Researcher: The target is a YceD family protein from Xanthobacter, possibly one domain of it, and the binder is a 63-residue minibinder.

Target sequence: MTQPPLTDLPLRHVLSVAEVPPHGVDVRIETSEAERASLARRMGVIAVPAFAATLHVAPEGADGLRVTGRLEAAVVQACGVTLEPFEAPVREEIEVHFVPAGTAVPPGAEEDESYDPPDEIENGAIDLGALASEFLALGIDPYPRKPGVVFEAPAEDAAAISPFSALSRLKGPNDRD

Starting binder: QRRLASLAFRDRFRFLQRLMRLLRQNGAIDEAVFRRLPRRYQRKILQYAREEGIFVRFFRRRQ

Structure prediction before any mutation:
Amino acid sequence: MTQPPLTDLPLRHVLSVAEVPPHGVDVRIETSEAERASLARRMGVIAVPAFAATLHVAPEGADGLRVTGRLEAAVVQACGVTLEPFEAPVREEIEVHFVPAGTAVPPGAEEDESYDPPDEIENGAIDLGALASEFLALGIDPYPRKPGVVFEAPAEDAAAISPFSALSRLKGPNDRD
Amino acid sequence: QRRLASLAFRDRFRFLQRLMRLLRQNGAIDEAVFRRLPRRYQRKILQYAREEGIFVRFFRRRQ
């Protein structure tokens, strides 16, 4: 049995378009310990101690949906400098537009700065668990560092006062081409 | 090609992580790639850059 055998994500919360009334519906997503452990494994973090989403789903346009709300979660990652585990909050505002799969991109949309490419409604439904999991992933820092830590043990305060300056001048390859 | 939203989560997650690493390393983003991202990805990239003190540069690749 392969993990995960039938889903992209460990957290499912499927909502049929037919279940959405004209004024919308509120959905609360909470997680079990097992679901959070699966999220941690999938996302490559040490742990997910908290994960909850509060969402509002409403019809939008002829056959679309608009999902708004927020994710409140926490992750444990190893500090990239000290290697010590630390917990950081993940708070994400959610606003996503859904349209039926196969809906054509409007002419000129690529040139429109206000255009937000929509997600797809598949088989008449959307998966709010997958959406909330994606927002958790968006909140994960690819270079995690404990607050106040810039390099190994603080040997001198002068260097600590200025490590941000050195870090903000991180050389990219393009600085020296 | 397919919309980013229709890709499997694993592929979307790897794509985001790679993009954030390249941004940190180079300070630059392909403009065409950035503008095709859903707004939630655009906002996160810009928020990350602000928090890290990165001045994001947009470039265009020759087609």
């Amino acid at each position: 049995m392969t993990q995960p055998p039938l889903t992209d994500l460990p957290l499912r919360h499927v909502l049929s378009v037919a279940e959405v009334p004209p004024h919308g519906v509120d959905v609360r997503i909470e997680t079990s310990e097992a679901e959070r452990a699966s999220l941690a494994r999938r996302m490559g973090v040490i742990a997910v101690p908290a994960f909850a989403a509060t969402l509002h789903v409403a019809p939008e346009g002829a056959d679309g949906l608009r999902v708004t709300g927020r994710l409140e979660a926490a992750v444990v990652q190893a500090c990239g400098v000290t290697l010590e585990p630390f917990e950081a909050p993940v708070r994400e505002e959610i606003e996503v537009h859904f349209v039926p799969a196969g809906t054509a991109v409007p002419p000129g949309a690529e040139e429109d700065e206000s255009y937000d490419p929509p997600d797809e409604i598949e088989n008449g439904a959307i998966d709010l668990g997958a959406l909330a999991s994606e927002f958790l992933a968006l909140g994960i820092d690819p270079y995690p560092r404990k607050p106040g830590v810039v390099f190994e043990a603080p040997a001198e305060d002068a260097a600590a006062i200025s490590p941000f300056s050195a870090l903000s001048r991180l050389k990219g390859p393009n600085d020296r081409d | 090609q397919r919309r980013l939203a229709s890709l499997a989560f694993r592929d979307r997650f790897r794509f985001l992580q790679r993009l954030m690493r390249l941004l940190r390393q180079n300070g630059a983003i392909d403009e065409a790639v950035f503008r095709r991202l859903p707004r939630r990805y655009q906002r996160k990239i810009l928020q990350y850059a602000r928090e890290e003190g990165i001045f994001v540069r947009f470039f265009r690749r020759r087609q």

What is the site like?

Modeller: It includes a target helix carrying Glu134 and Leu138, acidic loop and strand residues from Glu113 to Asp119, a loop with Pro142 and Tyr143, and Arg42 and Met43 on another helix. All structures and binding effects here are computed, not measured, and may be mistaken.

Researcher: Each round alters the binder and is compared with the baseline, the best design so far. What does Q47R do? Gln47, in helix 4, has no steady contact.

Modeller: Predicted binding is improved, and this becomes the baseline. In a shifted pose, Arg47 takes over the salt bridge to target Glu92 from binder Lys44, and both hydrogen-bond to target backbone around Leu138. Arginine's reach and charge probably suit this spot.

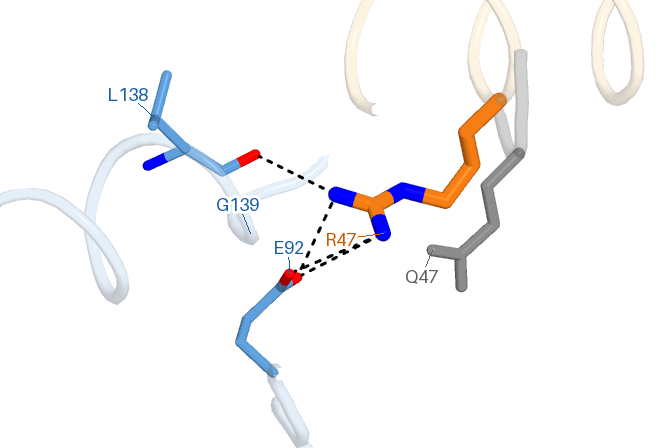
Q47R near target Glu92 and Leu138, with the old side chain gray, the new one orange and target residues blue. Throughout, dashed lines are the polar contacts of just the one model drawn; the description keeps to bonds found in a majority of the models.

Researcher: And A5L? Ala5, in helix 1, rests against target Asp119.

Modeller: Predicted binding is unchanged, so alanine stays. The pose shifts and leucine only grazes target Pro117 to Asp119 and Glu134, apparently finding no pocket for its bulk.

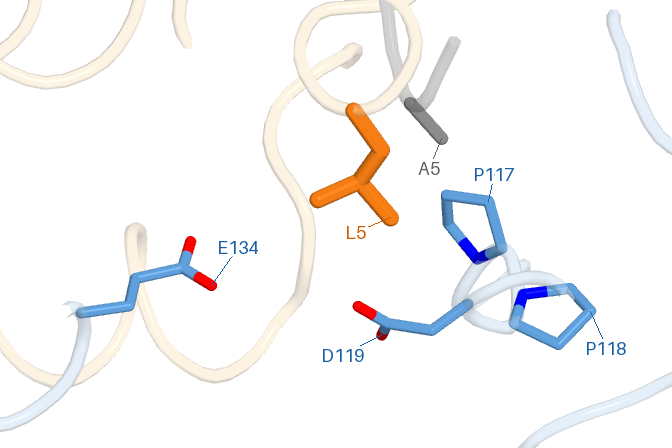
A5L beside target Pro117, Pro118, Asp119 and Glu134.

Researcher: What about L37H with R39K? Leu37, in a loop, brushes target Pro117. Arg39, in helix 4, lies against target Asp116 and hydrogen-bonds to it and to the Glu113 backbone.

Modeller: Predicted binding is sharply reduced, and the baseline stands. No reliable pose emerges, so contacts cannot show which substitution is responsible.

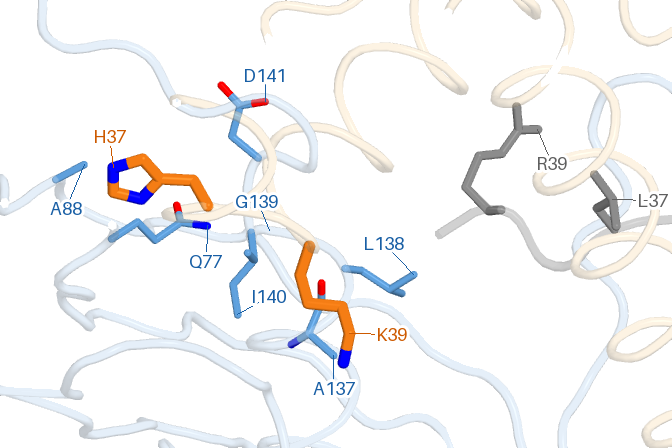
R39K and L37H, overlaid on the earlier pose, with target Ala137 to Asp141.

Researcher: Next come L23V and Y48F. Leu23, in helix 2, has no lasting contact, while Tyr48, in helix 4, sits on target Pro142 and Tyr143.

Modeller: The pair is predicted to stabilize the complex and is carried forward. Phe48 keeps that packing, Val23 stays off the target, and binder Arg35 gains contact with target Glu113. The ring seems sufficient without its hydroxyl, though either substitution could supply the gain.

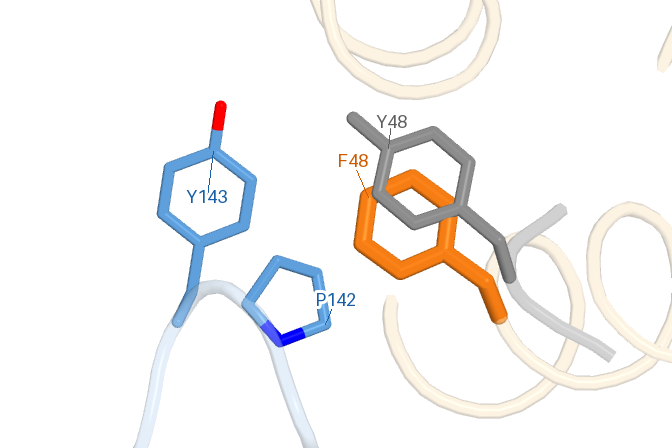
Y48F beside target Pro142 and Tyr143.

Researcher: How about F34P with R39K? Phe34, in helix 3, makes no steady contact, and Arg39 now hydrogen-bonds at target Ser114 and Asp116.

Modeller: They are expected to hurt, and neither is kept. Lys39 holds Asp116 but lacks the Ser114 hydrogen bond, and the shifted pose costs binder Arg3 its contacts. Proline, lacking a backbone NH, may disturb the helix, but its effect isn't isolated.

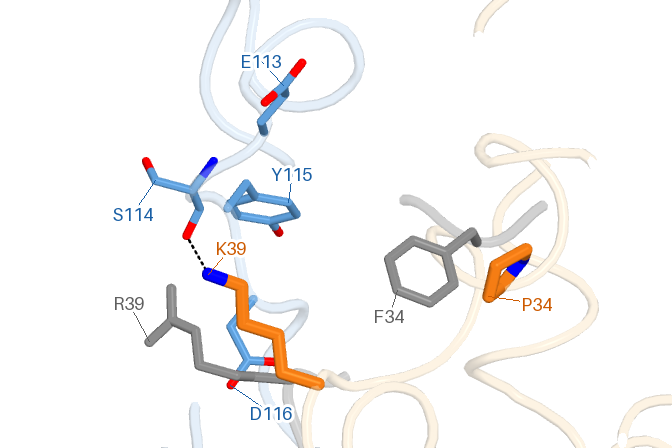
R39K and F34P, with target Glu113 to Asp116.

Researcher: Consider Y41K and R47F, both in helix 4. Tyr41 hydrogen-bonds to target Glu134 and leans on Leu138; Arg47 bridges to target Glu92.

Modeller: The pair is predicted to destabilize the complex severely and is dropped. The binder docks differently, with Lys41 pairing with target Glu113 and Phe47 lying by target Met43 and Ala137. Removing both original anchors probably undoes the earlier arrangement.

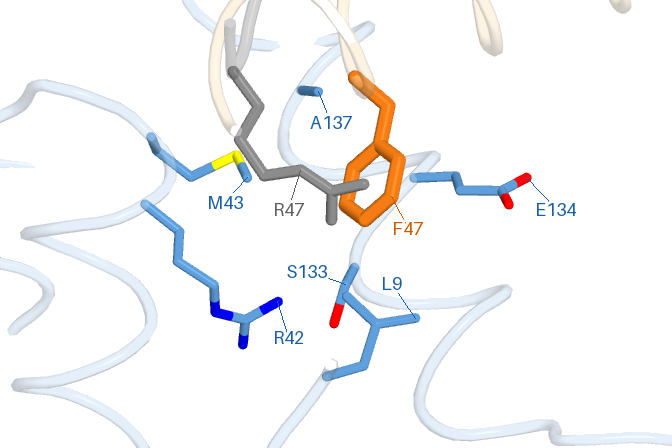
R47F, with the old binder overlaid on the new pose, near target Met43, Glu134 and Ala137.

Researcher: What happens with R10D, F13R and R39K? In helix 2, Arg10 has no steady partner and Phe13 touches target Ala137. Arg39 still meets target Ser114 and Asp116.

Modeller: Predicted binding is improved, and all three enter the baseline. Asp10 forms a salt bridge with target Arg42, and Arg13 hydrogen-bonds to the backbone of Arg42 and Met43. Lys39 retains Asp116 and bonds to the target's Glu113 backbone. Matching the charge of Arg42 plausibly contributes, but the credit can't be divided.

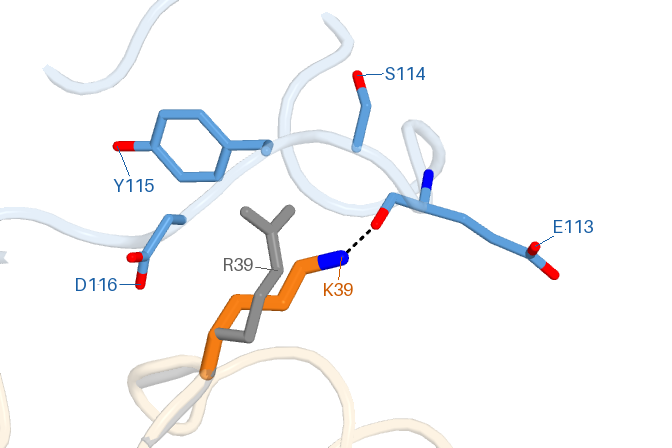
R39K beside target Glu113, Ser114, Tyr115 and Asp116.

Researcher: And R3H with K44I? Arg3, in helix 1, engages target Glu120 and the Thr103 backbone. Lys44, in helix 4, lies on target Leu138 and bonds to its backbone and that of Ile140.

Modeller: Predicted binding is about the same, so the baseline holds. His3 makes only glancing contact, and Ile44 keeps just the Leu138 packing. The lost polar contacts appear dispensable here.

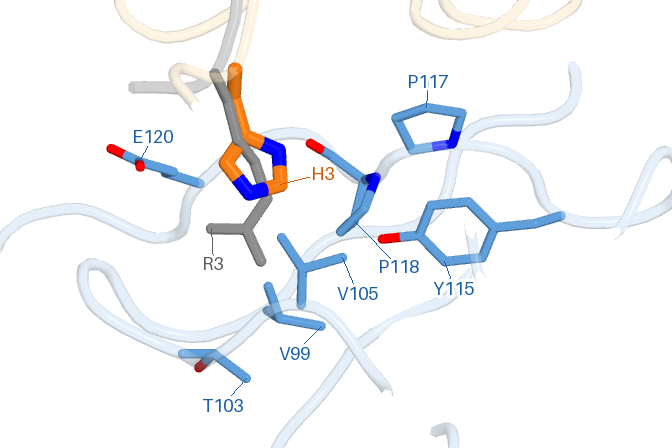
R3H near target Thr103, Pro117 and Glu120.

Researcher: What of R12H and R24E, in helix 2? Arg12 forms a salt bridge with target Glu134, and Arg24 rests on target Tyr143.

Modeller: They are expected to hurt badly and are discarded. His12 hardly reaches Glu134, and although Glu24 hydrogen-bonds to Tyr143, the pose shifts and helix 1 loses contacts. Histidine is shorter and mostly neutral, so the missing salt bridge is a likely cause.

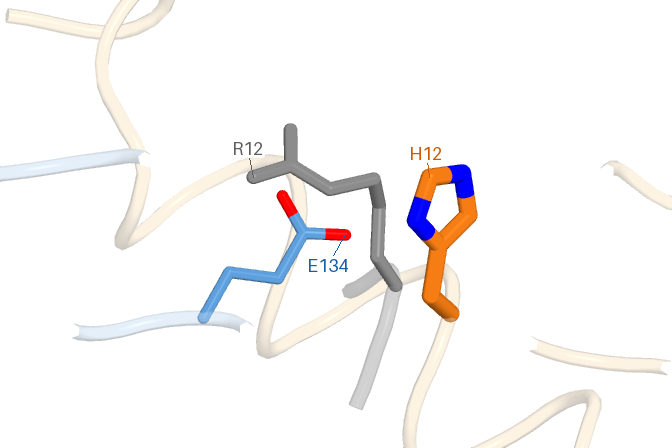
R12H beside target Glu134.

Researcher: Now R3L, P38Q and E52S. Arg3 holds target Thr103 and Glu120, loop residue Pro38 skims target Asp116 and Pro117, and Glu52, in helix 4, grazes target Tyr143.

Modeller: Predicted binding is greatly reduced, with no dependable pose, so none is kept. Pro38 might shape the turn into helix 4, but the contacts offer no explanation.

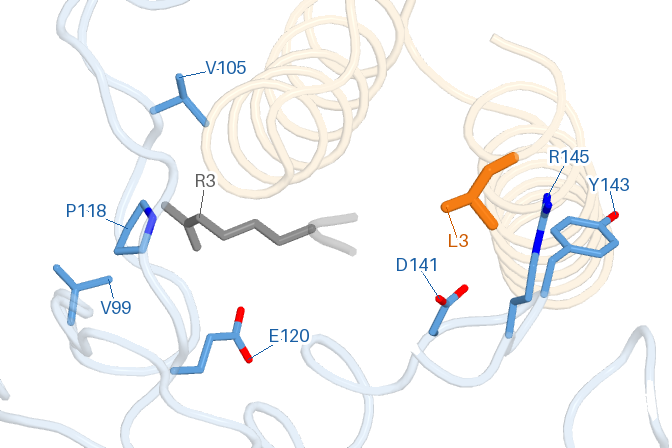
R3L, overlaid on the earlier pose, with target Val105, Pro118 and Glu120 among the residues drawn.

Researcher: How do R13Q and K44R fare? Arg13 bonds to target backbone at Arg42 and Met43, and Lys44 does so at Leu138 and Ile140.

Modeller: Predicted binding is unchanged, and the baseline stays. Gln13 gives up those bonds, while Arg44 reproduces lysine's contacts. Either both matter little or their effects cancel.

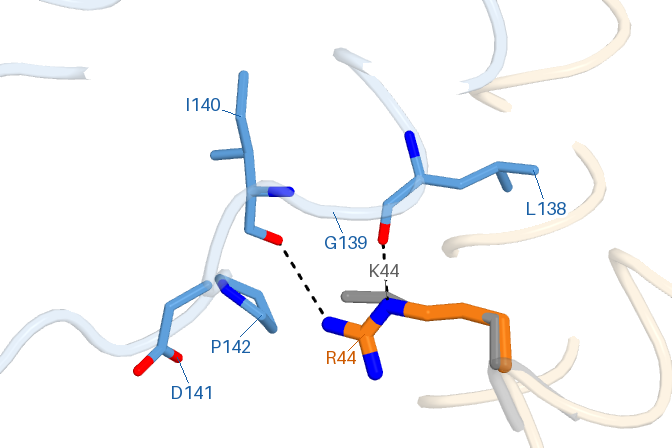
K44R beside target Leu138 to Pro142.

Researcher: And F48M alone? Phe48 packs against target Pro142 and Tyr143.

Modeller: It is predicted to destabilize the complex, so phenylalanine remains. Met48 finds no steady contact. A flat ring probably fits against proline and tyrosine better than a flexible chain does.

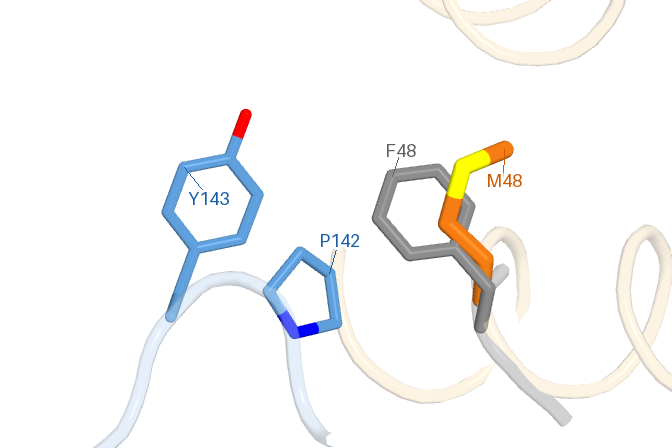
F48M beside target Pro142 and Tyr143.

Researcher: Take A5Y, R13V and Y41W. Ala5 touches target Asp119, Arg13 holds the target's Arg42 and Met43 backbone, and Tyr41 meets target Glu134 and Leu138.

Modeller: Predicted binding is reduced, and the set is dropped. Tyr5 hydrogen-bonds to Asp119 and Trp41 to Glu134, but Val13 only packs on target Ala137, and binder Arg3 loses its partners as the pose shifts. The larger rings may displace the binder, though no single cause is established.

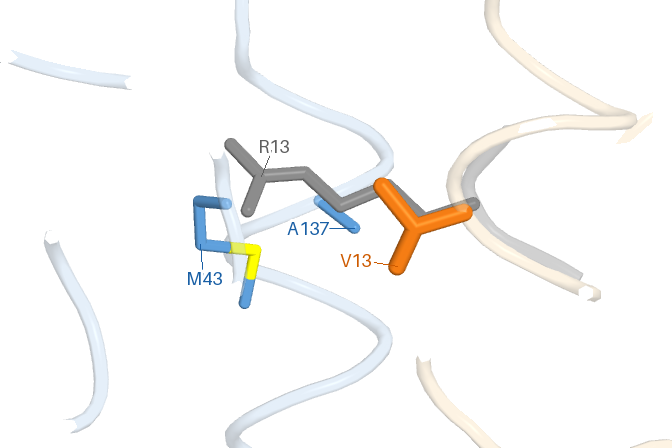
R13V, with the old binder overlaid on the new pose, near target Met43 and Ala137.

Researcher: What does R12Q do by itself? Arg12 is paired with target Glu134.

Modeller: It is expected to hurt severely, so arginine stays. Gln12 scarcely touches Glu134, and little else changes. Glutamine is polar but uncharged, which points to the salt bridge as a major support and fits the R12H result.

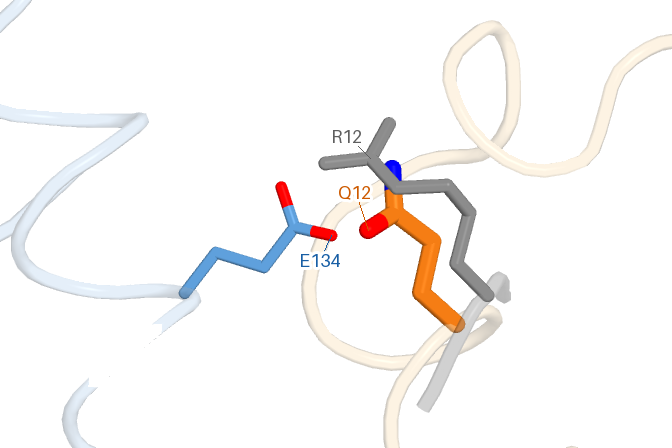
R12Q beside target Glu134.

Researcher: Suppose A5L and K44R come together. Ala5 sits on target Asp119, and Lys44 bonds to target backbone at Leu138 and Ile140.

Modeller: Predicted binding is improved, giving a new baseline. Leu5 and Arg44 keep their predecessors' contacts, while binder Arg3 and Arg47 each lose a backbone hydrogen bond. The contacts don't explain the gain, and neither substitution was expected to help in its earlier setting.

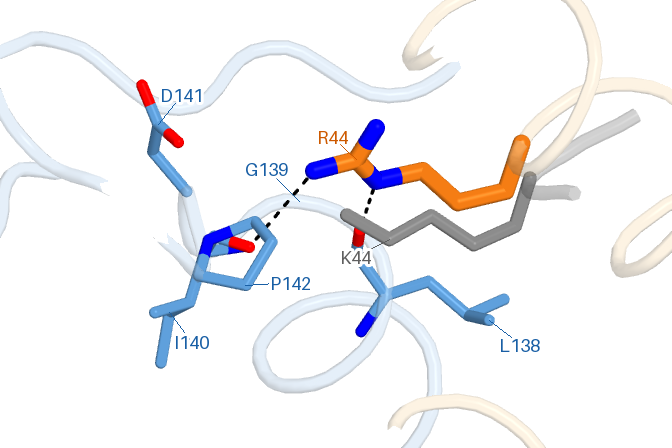
K44R near target Leu138, Gly139 and Ile140.

Researcher: And N26E with L37H? Asn26, in helix 2, has no steady contact, and Leu37 brushes target Pro117.

Modeller: The pair is predicted to destabilize the complex greatly and is set aside. There is no trustworthy pose to interpret, but the recurrence of histidine at 37 is suggestive.

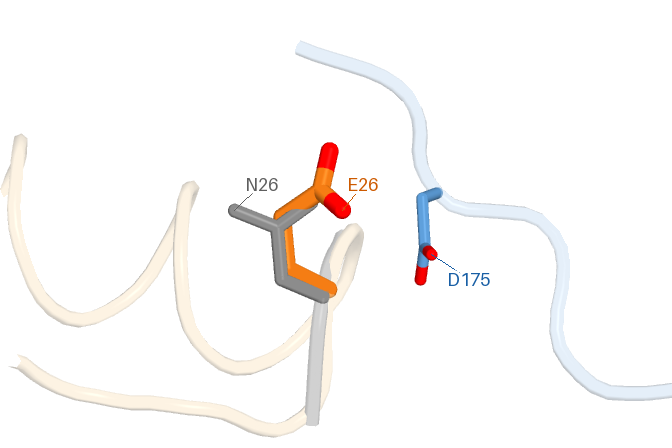
N26E, overlaid on the earlier pose, with target Asp175.

Researcher: What about F55P? Phe55 lies in a loop, with no lasting target contact.

Modeller: Predicted binding is unchanged, and the baseline holds. Pro55 also stays off the target, and a loop outside the interface can probably accommodate proline.

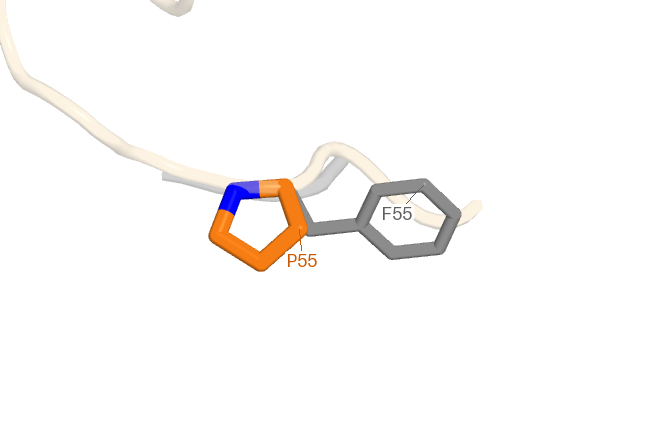
F55P, with no target residue close enough to draw.

Researcher: How about Q25Y and L37M? Gln25, in helix 2, has no steady partner, and Leu37 lightly touches target Pro117.

Modeller: Predicted binding stays level, so neither is adopted. Tyr25 gains no firm contact, and Met37 brushes Pro117 as leucine does. Another flexible hydrophobic side chain seems acceptable there.

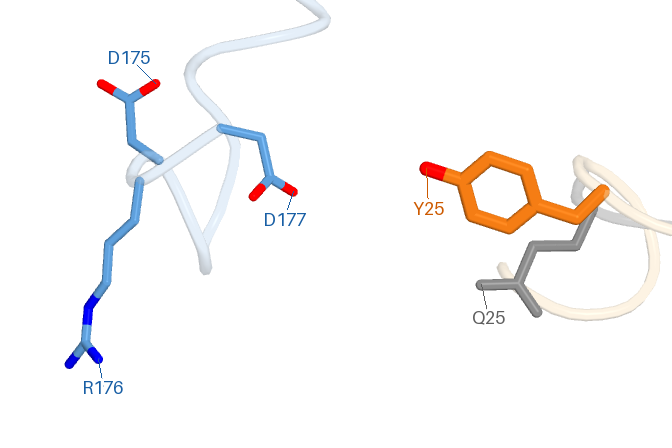
Q25Y near target Asp175, Arg176 and Asp177.

Researcher: And R21A, V33A and L37H? Arg21, in helix 2, grazes target Tyr143 and Asp177, Val33 in helix 3 has no steady contact, and Leu37 skims target Pro117.

Modeller: Predicted binding is sharply reduced, without a reliable pose, and the baseline remains. Every variant containing L37H behaves this way, although it never appears alone. Leucine may support the binder's own fold.

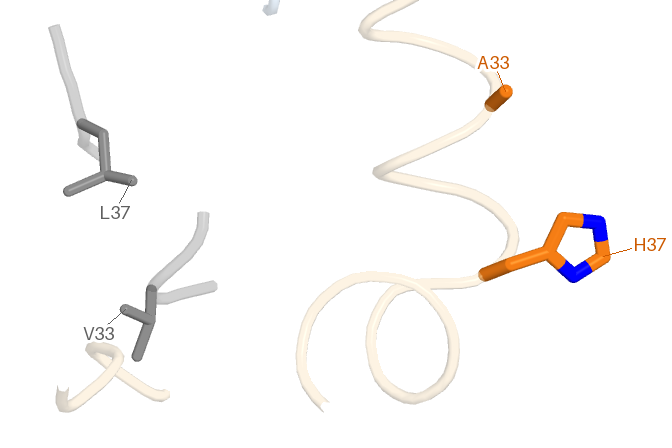
L37H and V33A, overlaid on the earlier pose, with no target residue close enough to draw.

Researcher: Which design is best overall?

Modeller: The one carrying A5L, R10D, F13R, L23V, R39K, K44R, Q47R and Y48F. Its predicted binding is greatly improved over the start, and its interface is modelled confidently.

Final binder: QRRLLSLAFDDRRRFLQRLMRLVRQNGAIDEAVFRRLPKRYQRRILRFAREEGIFVRFFRRRQ

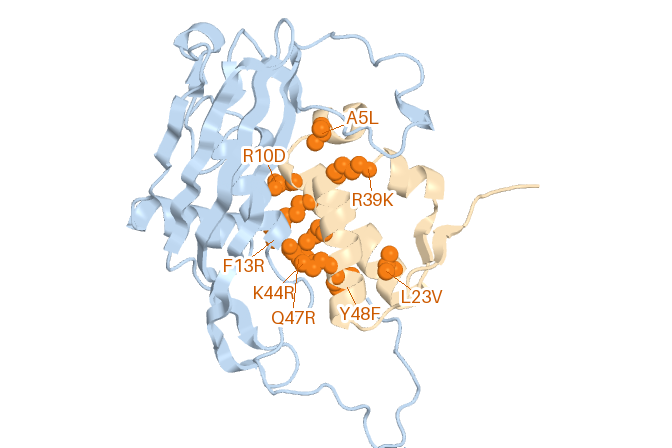
The final complex, with the target pale blue, the binder pale orange and side chains that differ from the start as orange spheres.

Researcher: So what does this target want from a binder?

Modeller: The predictions favor arginine at binder position 12 for target Glu134, arginine at 47 for target Glu92, and an aromatic ring at 48 against target Pro142 and Tyr143. Single substitutions support each of these. Aspartate at 10, facing target Arg42, is favored only as part of a group.

Binder Phe9, Arg40 and Tyr41 also carry the modelled interface, combining hydrophobic packing with polar contacts around target Glu134 and Leu138, though none is changed alone. Positions 13 and 44 appear more forgiving.

The predictions argue against losing the charge at 12 or the ring at 48, and against replacing Tyr41 and Arg47 together. Less certainly, they disfavor proline within helix 3 and histidine at 37, where leucine or methionine fits.